# Minibinder substitutions against a Burkholderia pyrrocinia DUF2844 protein

The target is a DUF2844 domain-containing protein from Burkholderia pyrrocinia, possibly a single domain of it.

Target sequence: MRISYLCRAAIIAVLAHASASHAHLGGNVSSVNTDQSVLRATRMTESAQRYTIHQMTLPRGTLVREYVSPAGVVFGVSWHGPVMPNLKQILGSYSTEAGNGAKAFREKYPGLGPVLVANSNLSMVTAGHMGGYVGHAFLRQSMPAGVTGRDIK

Starting binder sequence: MSAILEAILGAFDFMIRIFEMKLKESKDDPEKAKKLRKMLKPLKKIRDLFEEEYESEDSDSGDDFEDQDDEIIPFFSGFFRSLWGIYRAIFFKQ

In silico complex, binder last:
Amino acid sequence: MRISYLCRAAIIAVLAHASASHAHLGGNVSSVNTDQSVLRATRMTESAQRYTIHQMTLPRGTLVREYVSPAGVVFGVSWHGPVMPNLKQILGSYSTEAGNGAKAFREKYPGLGPVLVANSNLSMVTAGHMGGYVGHAFLRQSMPAGVTGRDIK
Amino acid sequence: MSAILEAILGAFDFMIRIFEMKLKESKDDPEKAKKLRKMLKPLKKIRDLFEEEYESEDSDSGDDFEDQDDEIIPFFSGFFRSLWGIYRAIFFKQ
């Protein structure tokens, strides 16, 4: 109860700065504009009943889709195309957790094939090799009611 | 156990998408297109079976989810490795 408003504001401001500069998954809808600029993408918006999709086309043809809840949170991202997108950019602050999960998966299950990361909040599936990459990542705790990982494609 | 099944379903969906993209690119090569269709059919069937299991969520098996993960993931890792090997034989032996 001694947690002062100033201490909480300072911690939030620091996390918000990190999120605003690099985080996209888990950020607010304004981080879509940052990702579009950094990825040099053209952008199209689609509305669905439970979320909005911002589809970005990267210069070499890879599509990146960012899924925004009615609360304004980017709860999911997906990609598919001939070139691997900058996952550090689109996963933001979750990129370290996703990378660690992927490393652990490959260490336990070596070889070719999809990589699966399934934690309590973050989920990621990524597949492909040169010539075709697909995948998605999402935050279970931020998904709108009735939305599943299979909607994020 | 829905997190692992959901991830496996995602992996099936993405492998199917890769093959469908390659099928579109192979319209001028009927032999490759035929091989891709032959791979796509059973892949979609297996995905549909897992989709049914995921949606049923027969919750009574919940006491051993960790054991299912240890058996299911190695099986699918081996399955996808084999599938990827066939894909490479179709597209990279040329």

Every structure and binding outcome here comes from computation, not from experiment.

## 1. E6->H

E6->H, in the binder's first helix, is predicted to impair binding severely. E6 forms a salt bridge with target R140 and hydrogen-bonds to the target's G149 backbone. Histidine lacks the negative charge, a plausible reason why this design cannot be placed reliably.

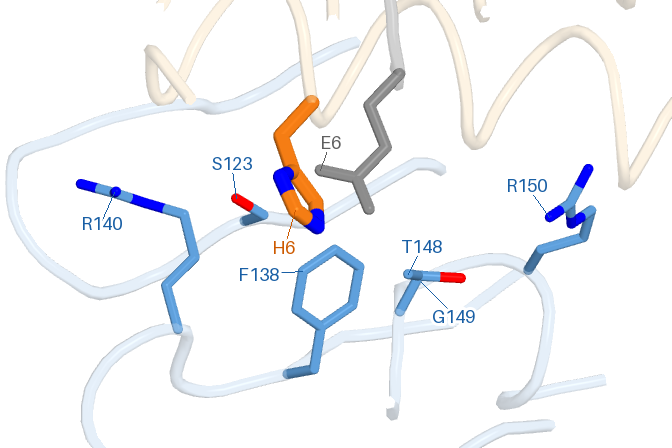
E6->H near target R140 and G149, with the old side chain gray, the new one orange and target residues blue. These views use one predicted model apiece and draw its polar contacts as dashes; the text goes by what most predictions agree on, which may be fewer bonds.

## 2. E6->F and R17->K

Together, E6->F and R17->K are disfavored by the calculation. Phenylalanine cannot make E6's polar bonds, and lysine may not reproduce R17's hydrogen bond to target H80 or its contact with target V134. The pose is uncertain, and either substitution could be responsible.

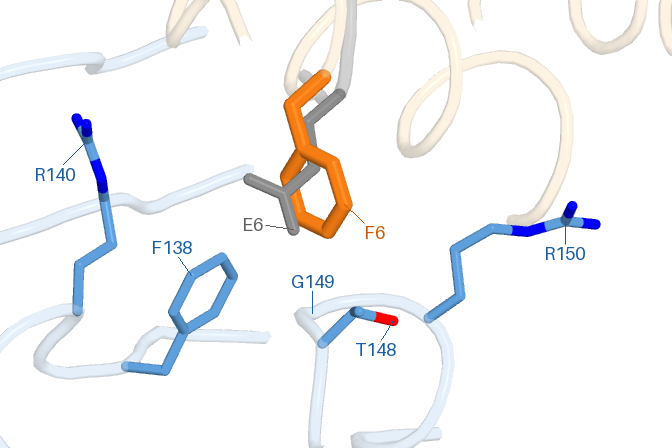
E6->F beside target F138, R140 and G149.

## 3. D13->T and E51->D

D13->T with E51->D is predicted to diminish binding sharply. Binder D13 (first helix) and E51 (second helix) both form salt bridges with target R150. Removing one charge and shortening the other side chain may leave that arginine poorly paired, though no dependable pose confirms this.

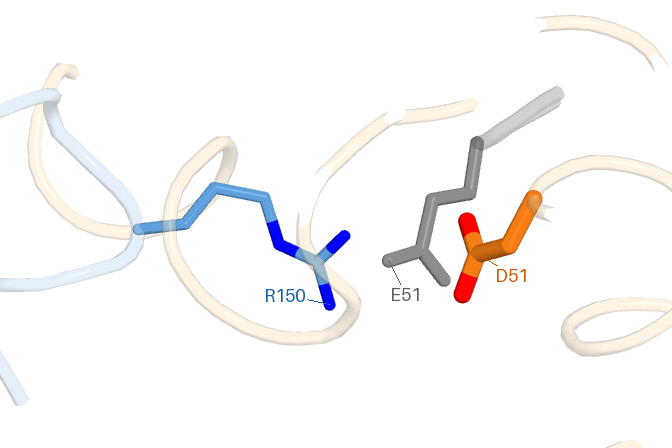
E51->D near target R150, overlaid on the earlier design's pose.

## 4. E6->R

E6->R is computed to be highly unfavorable. The binding arrangement is unresolved, but replacing the acidic partner of target R140 with another arginine probably turns attraction into repulsion.

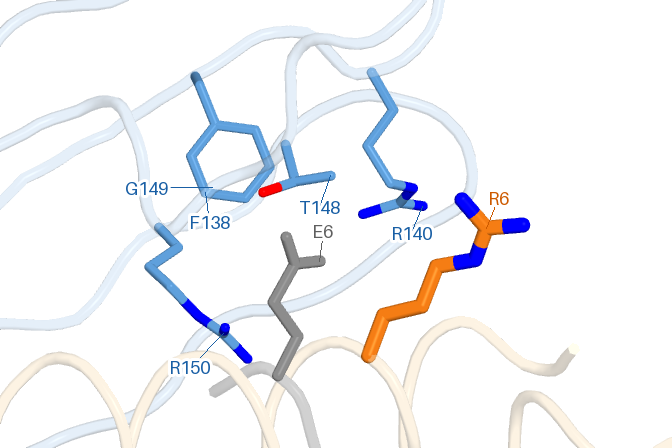
E6->R with target R140, G149 and R150.

## 5. R81->Q and W84->H

R81->Q and W84->H, both in the binder's third helix, are jointly predicted to impair binding. R81 hydrogen-bonds to the backbone of target P110, while W84 lies against target L112, G128 and H129. Histidine offers less nonpolar surface than tryptophan, but the placement is unreliable and the two effects cannot be separated.

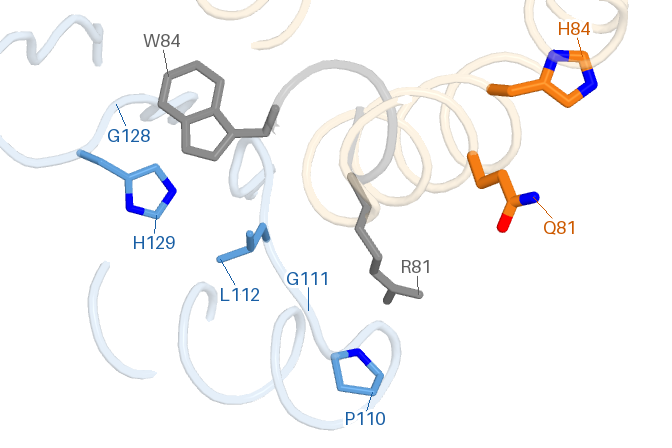
W84->H and R81->Q near target P110, L112 and H129, overlaid on the earlier design's pose.

## 6. F14->Y and D70->P

The calculation strongly disfavors F14->Y with D70->P. Binder F14 covers V125, V134, G135 and H136 on the target's strands, whereas D70 only grazes target K108 and Y109. The added hydroxyl may fit poorly, or proline may distort the third helix; the model gives no trustworthy pose to decide between them.

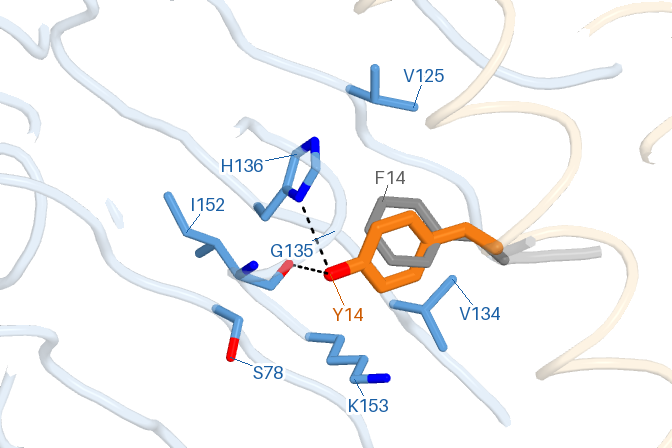
F14->Y among target V125, V134 and H136.

## 7. A3->P and I73->L

A3->P with I73->L is predicted to boost binding substantially. Binder A3 only skims target A118 and R140, but P3 rests against R140, and nearby E6 settles closer to target R140, T148 and G149. Proline is often tolerated at the start of a helix and may help seat this end.

Binder L73 keeps I73's contact with target Y109 but loses target F105, and W84 eases away from target H129. Neither substitution can be credited alone, and both enter the working design.

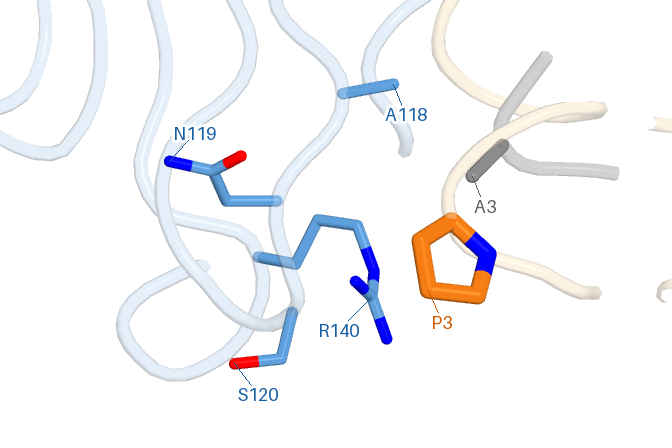
A3->P next to target A118 and R140.

## 8. L9->K and I18->R

L9->K plus I18->R is predicted to impair binding heavily, leaving no credible pose. In the binder's first helix, L9 lies along target R150 and I18 meets target H80 and V134. Lysine may repel R150, while arginine brings charge to a largely nonpolar contact. The working design stands.

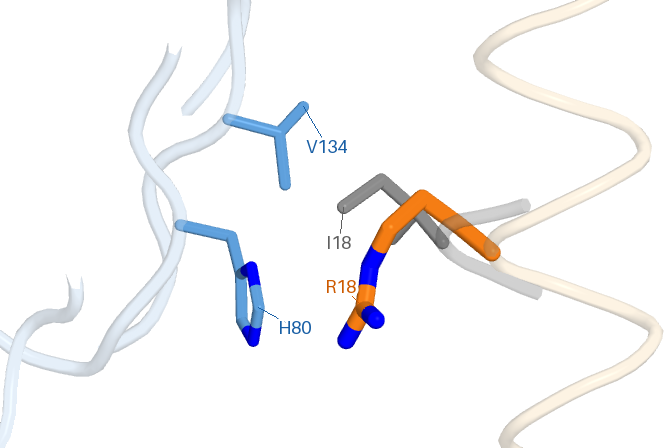
I18->R facing target H80 and V134.

## 9. E51->A

E51->A leaves predicted binding essentially unchanged and is not kept. The salt bridge to target R150 gives way to a faint contact, while binder I4 gains contact with target A118. This bridge appears dispensable, perhaps because binder D13 can also pair with R150.

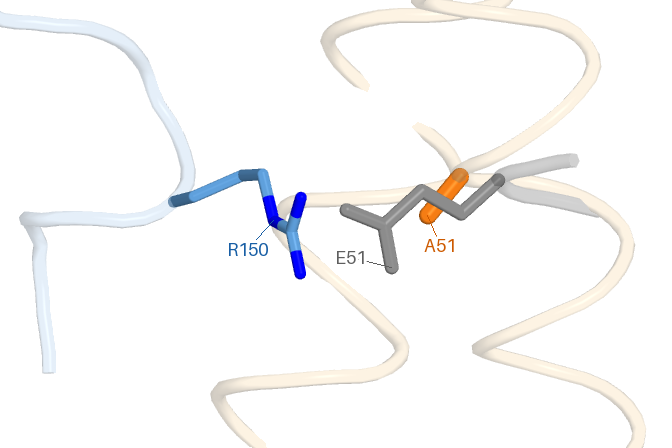
E51->A near target R150.

## 10. A7->E and F76->V

A7->E with F76->V is computed to be very unfavorable. Binder A7 touches target A118; E7 also reaches target L116 and V125 and hydrogen-bonds to target S123. In the third helix, F76 nestles against target F105, P114 and L116, but V76 makes no lasting contact.

The binder shifts, loosening E6's fit against target R140, T148 and G149. Losing the aromatic ring or crowding an acid among nonpolar residues could outweigh the new contacts.

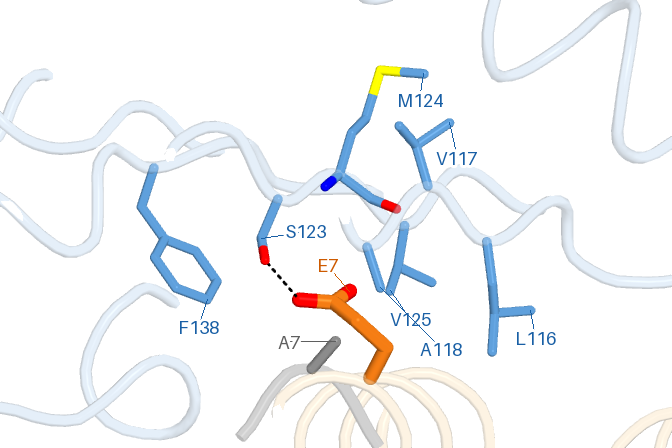
A7->E among target L116, A118, S123 and V125.

## 11. E6->D

The calculation is neutral on E6->D, so the working design retains E6. Aspartate loses some close packing but preserves the salt bridge to target R140, the hydrogen bond to target G149 and contact with target F138. Charge seems to matter more here than length.

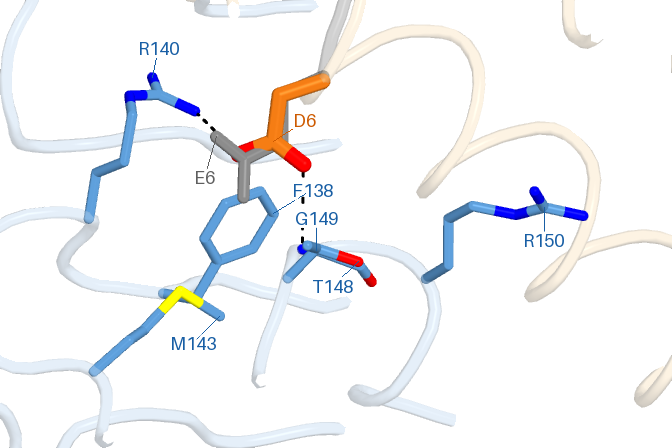
E6->D beside target F138, R140 and G149.

## 12. E6->V and I18->K

E6->V with I18->K is predicted to diminish binding greatly. Valine removes the acid facing target R140, and lysine puts a charge where isoleucine meets target H80 and V134. Either could explain why the model finds no convincing placement.

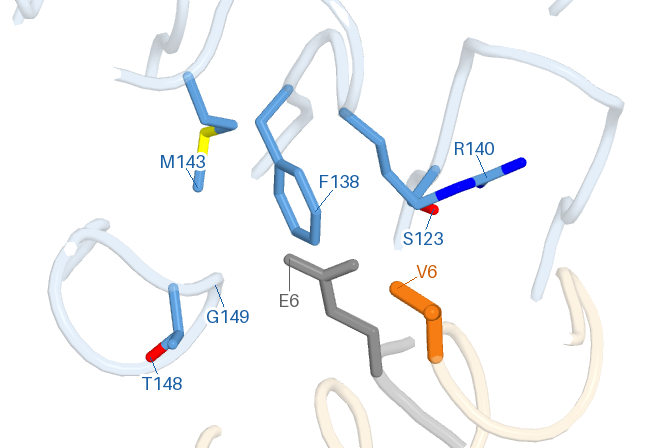
E6->V near target F138, R140 and G149.

## 13. E6->D and R81->D

Combining E6->D and R81->D makes little difference to predicted binding, and neither is adopted. Binder R81 hydrogen-bonds to the backbone of target P110 and L112; D81 instead bonds to that of L112 and G113 and leans on G111. This target loop apparently accommodates either charge.

The pose shifts, leaving binder D6 without its salt bridge and only brushing target F138 and G149. New contacts from binder P3 and I4 to target A118, and from A7 to target L116, may compensate.

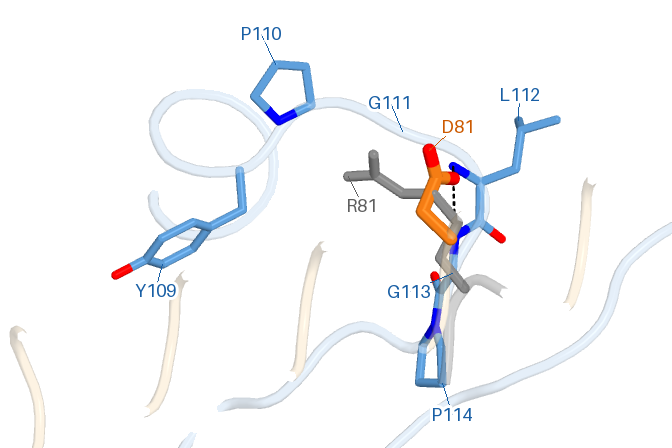
R81->D along the target loop at P110, G111, L112 and G113.

## 14. F76->I

F76->I is disfavored by the calculation. Like valine, isoleucine fails to maintain the ring's contacts with target F105, P114 and L116, suggesting that smaller branched side chains cannot span the gap. The binder moves, gaining first-helix contacts with target L116, P114 and V125 while E6 loosens.

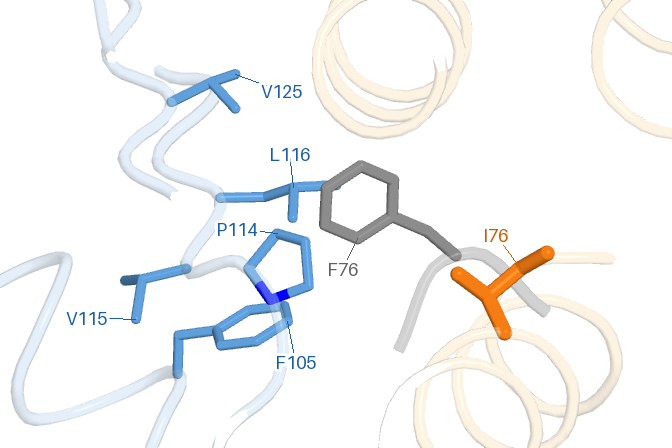
F76->I near target F105, P114 and L116.

## 15. R88->Y

R88->Y, in the binder's third helix, is predicted to improve binding and joins the working design. R88 has only a marginal contact with target L112, and Y88 has no persistent one, so direct contacts do not explain the gain.

The pose shifts, bringing binder P3, A7 and A11 against target A118, L116 and P114, respectively, as E6 loosens. Similar movements accompany F76->I, so these alone are not a sufficient explanation.

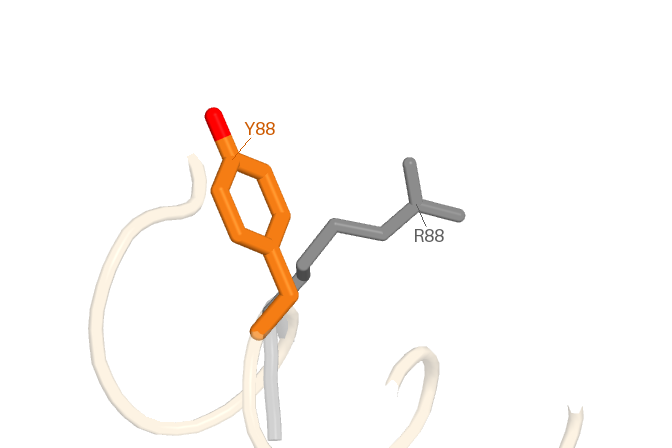
R88->Y with the old binder overlaid on the new pose and no target residue close enough to draw.

## 16. F14->T and S77->V

F14->T with S77->V is favored by the calculation, and both are carried forward. Binder T14 keeps contact with target V125 and V134 but gives up G135 and H136. Binder S77 meets target Y109, while V77 also reaches target F105, giving both rings a nonpolar partner.

Binder M21 also gains contact with target G81 and V134, perhaps because the smaller threonine lets the first helix settle. The individual contributions remain unknown.

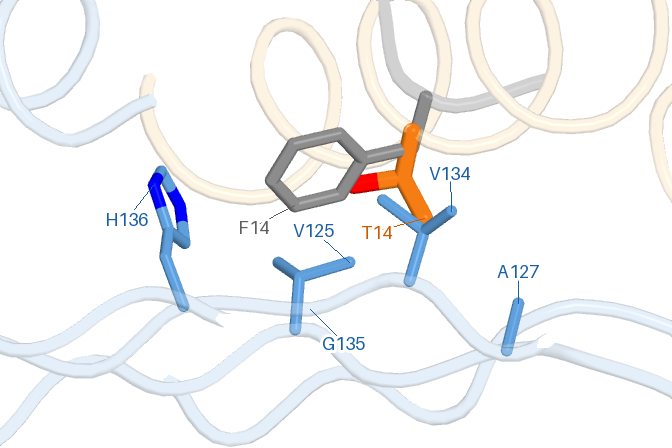
F14->T beside target V125, V134 and H136.

## The final design

Design 16 is the best overall, carrying A3->P, F14->T, I73->L, S77->V and R88->Y. Its interface is modelled with confidence, and it is predicted to bind far better than the starting binder.

Final binder sequence: MSPILEAILGAFDTMIRIFEMKLKESKDDPEKAKKLRKMLKPLKKIRDLFEEEYESEDSDSGDDFEDQDDEILPFFVGFFRSLWGIYYAIFFKQ

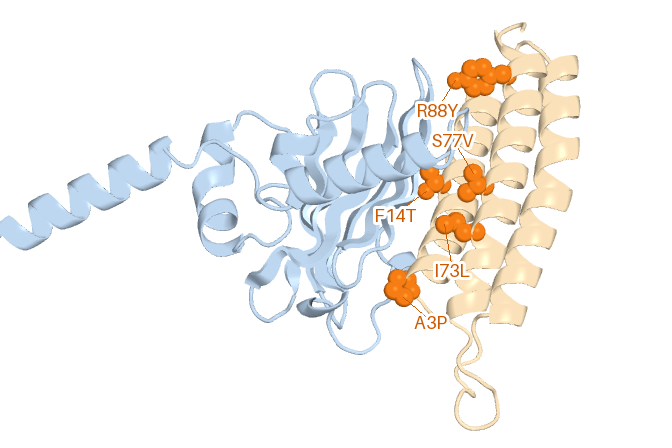
The whole final complex, with the target pale blue, the binder pale orange and side chains that differ from the start as orange spheres.

## What the target wants from a binder

The predictions favor acidic side chains facing the target's helical arginines. Binder position 6, opposite R140, accepts glutamate or aspartate, while every design with another residue there fares worse. Binder D13 pairs with R150 and looks worth keeping, though it is never changed alone; E51 is expendable.

Along the target's strands and neighboring loop, the predictions favor a mostly nonpolar first helix. Binder P3, A7 and A11 cover target A118, L116 and P114, while T14, I18 and M21 surround target V134 and R17 hydrogen-bonds to target H80. Position 14 need not be aromatic, at least alongside V77.

In the third helix, the favored design sets L73, P74 and V77 against target Y109, F80 against target P114, and W84 across target L112, G128 and H129. Position 81 bonds to the target's loop backbone as either arginine or aspartate. Y88 helps for unclear reasons, and F76 is preferred to isoleucine even though it is not among the final model's main contacts.

The calculations argue against losing the acid at binder position 6 or shrinking F76. On weaker evidence from paired substitutions, they also discourage an acid at 7, positive charge at 9 or 18, tyrosine at 14, proline at 70 and histidine at 84.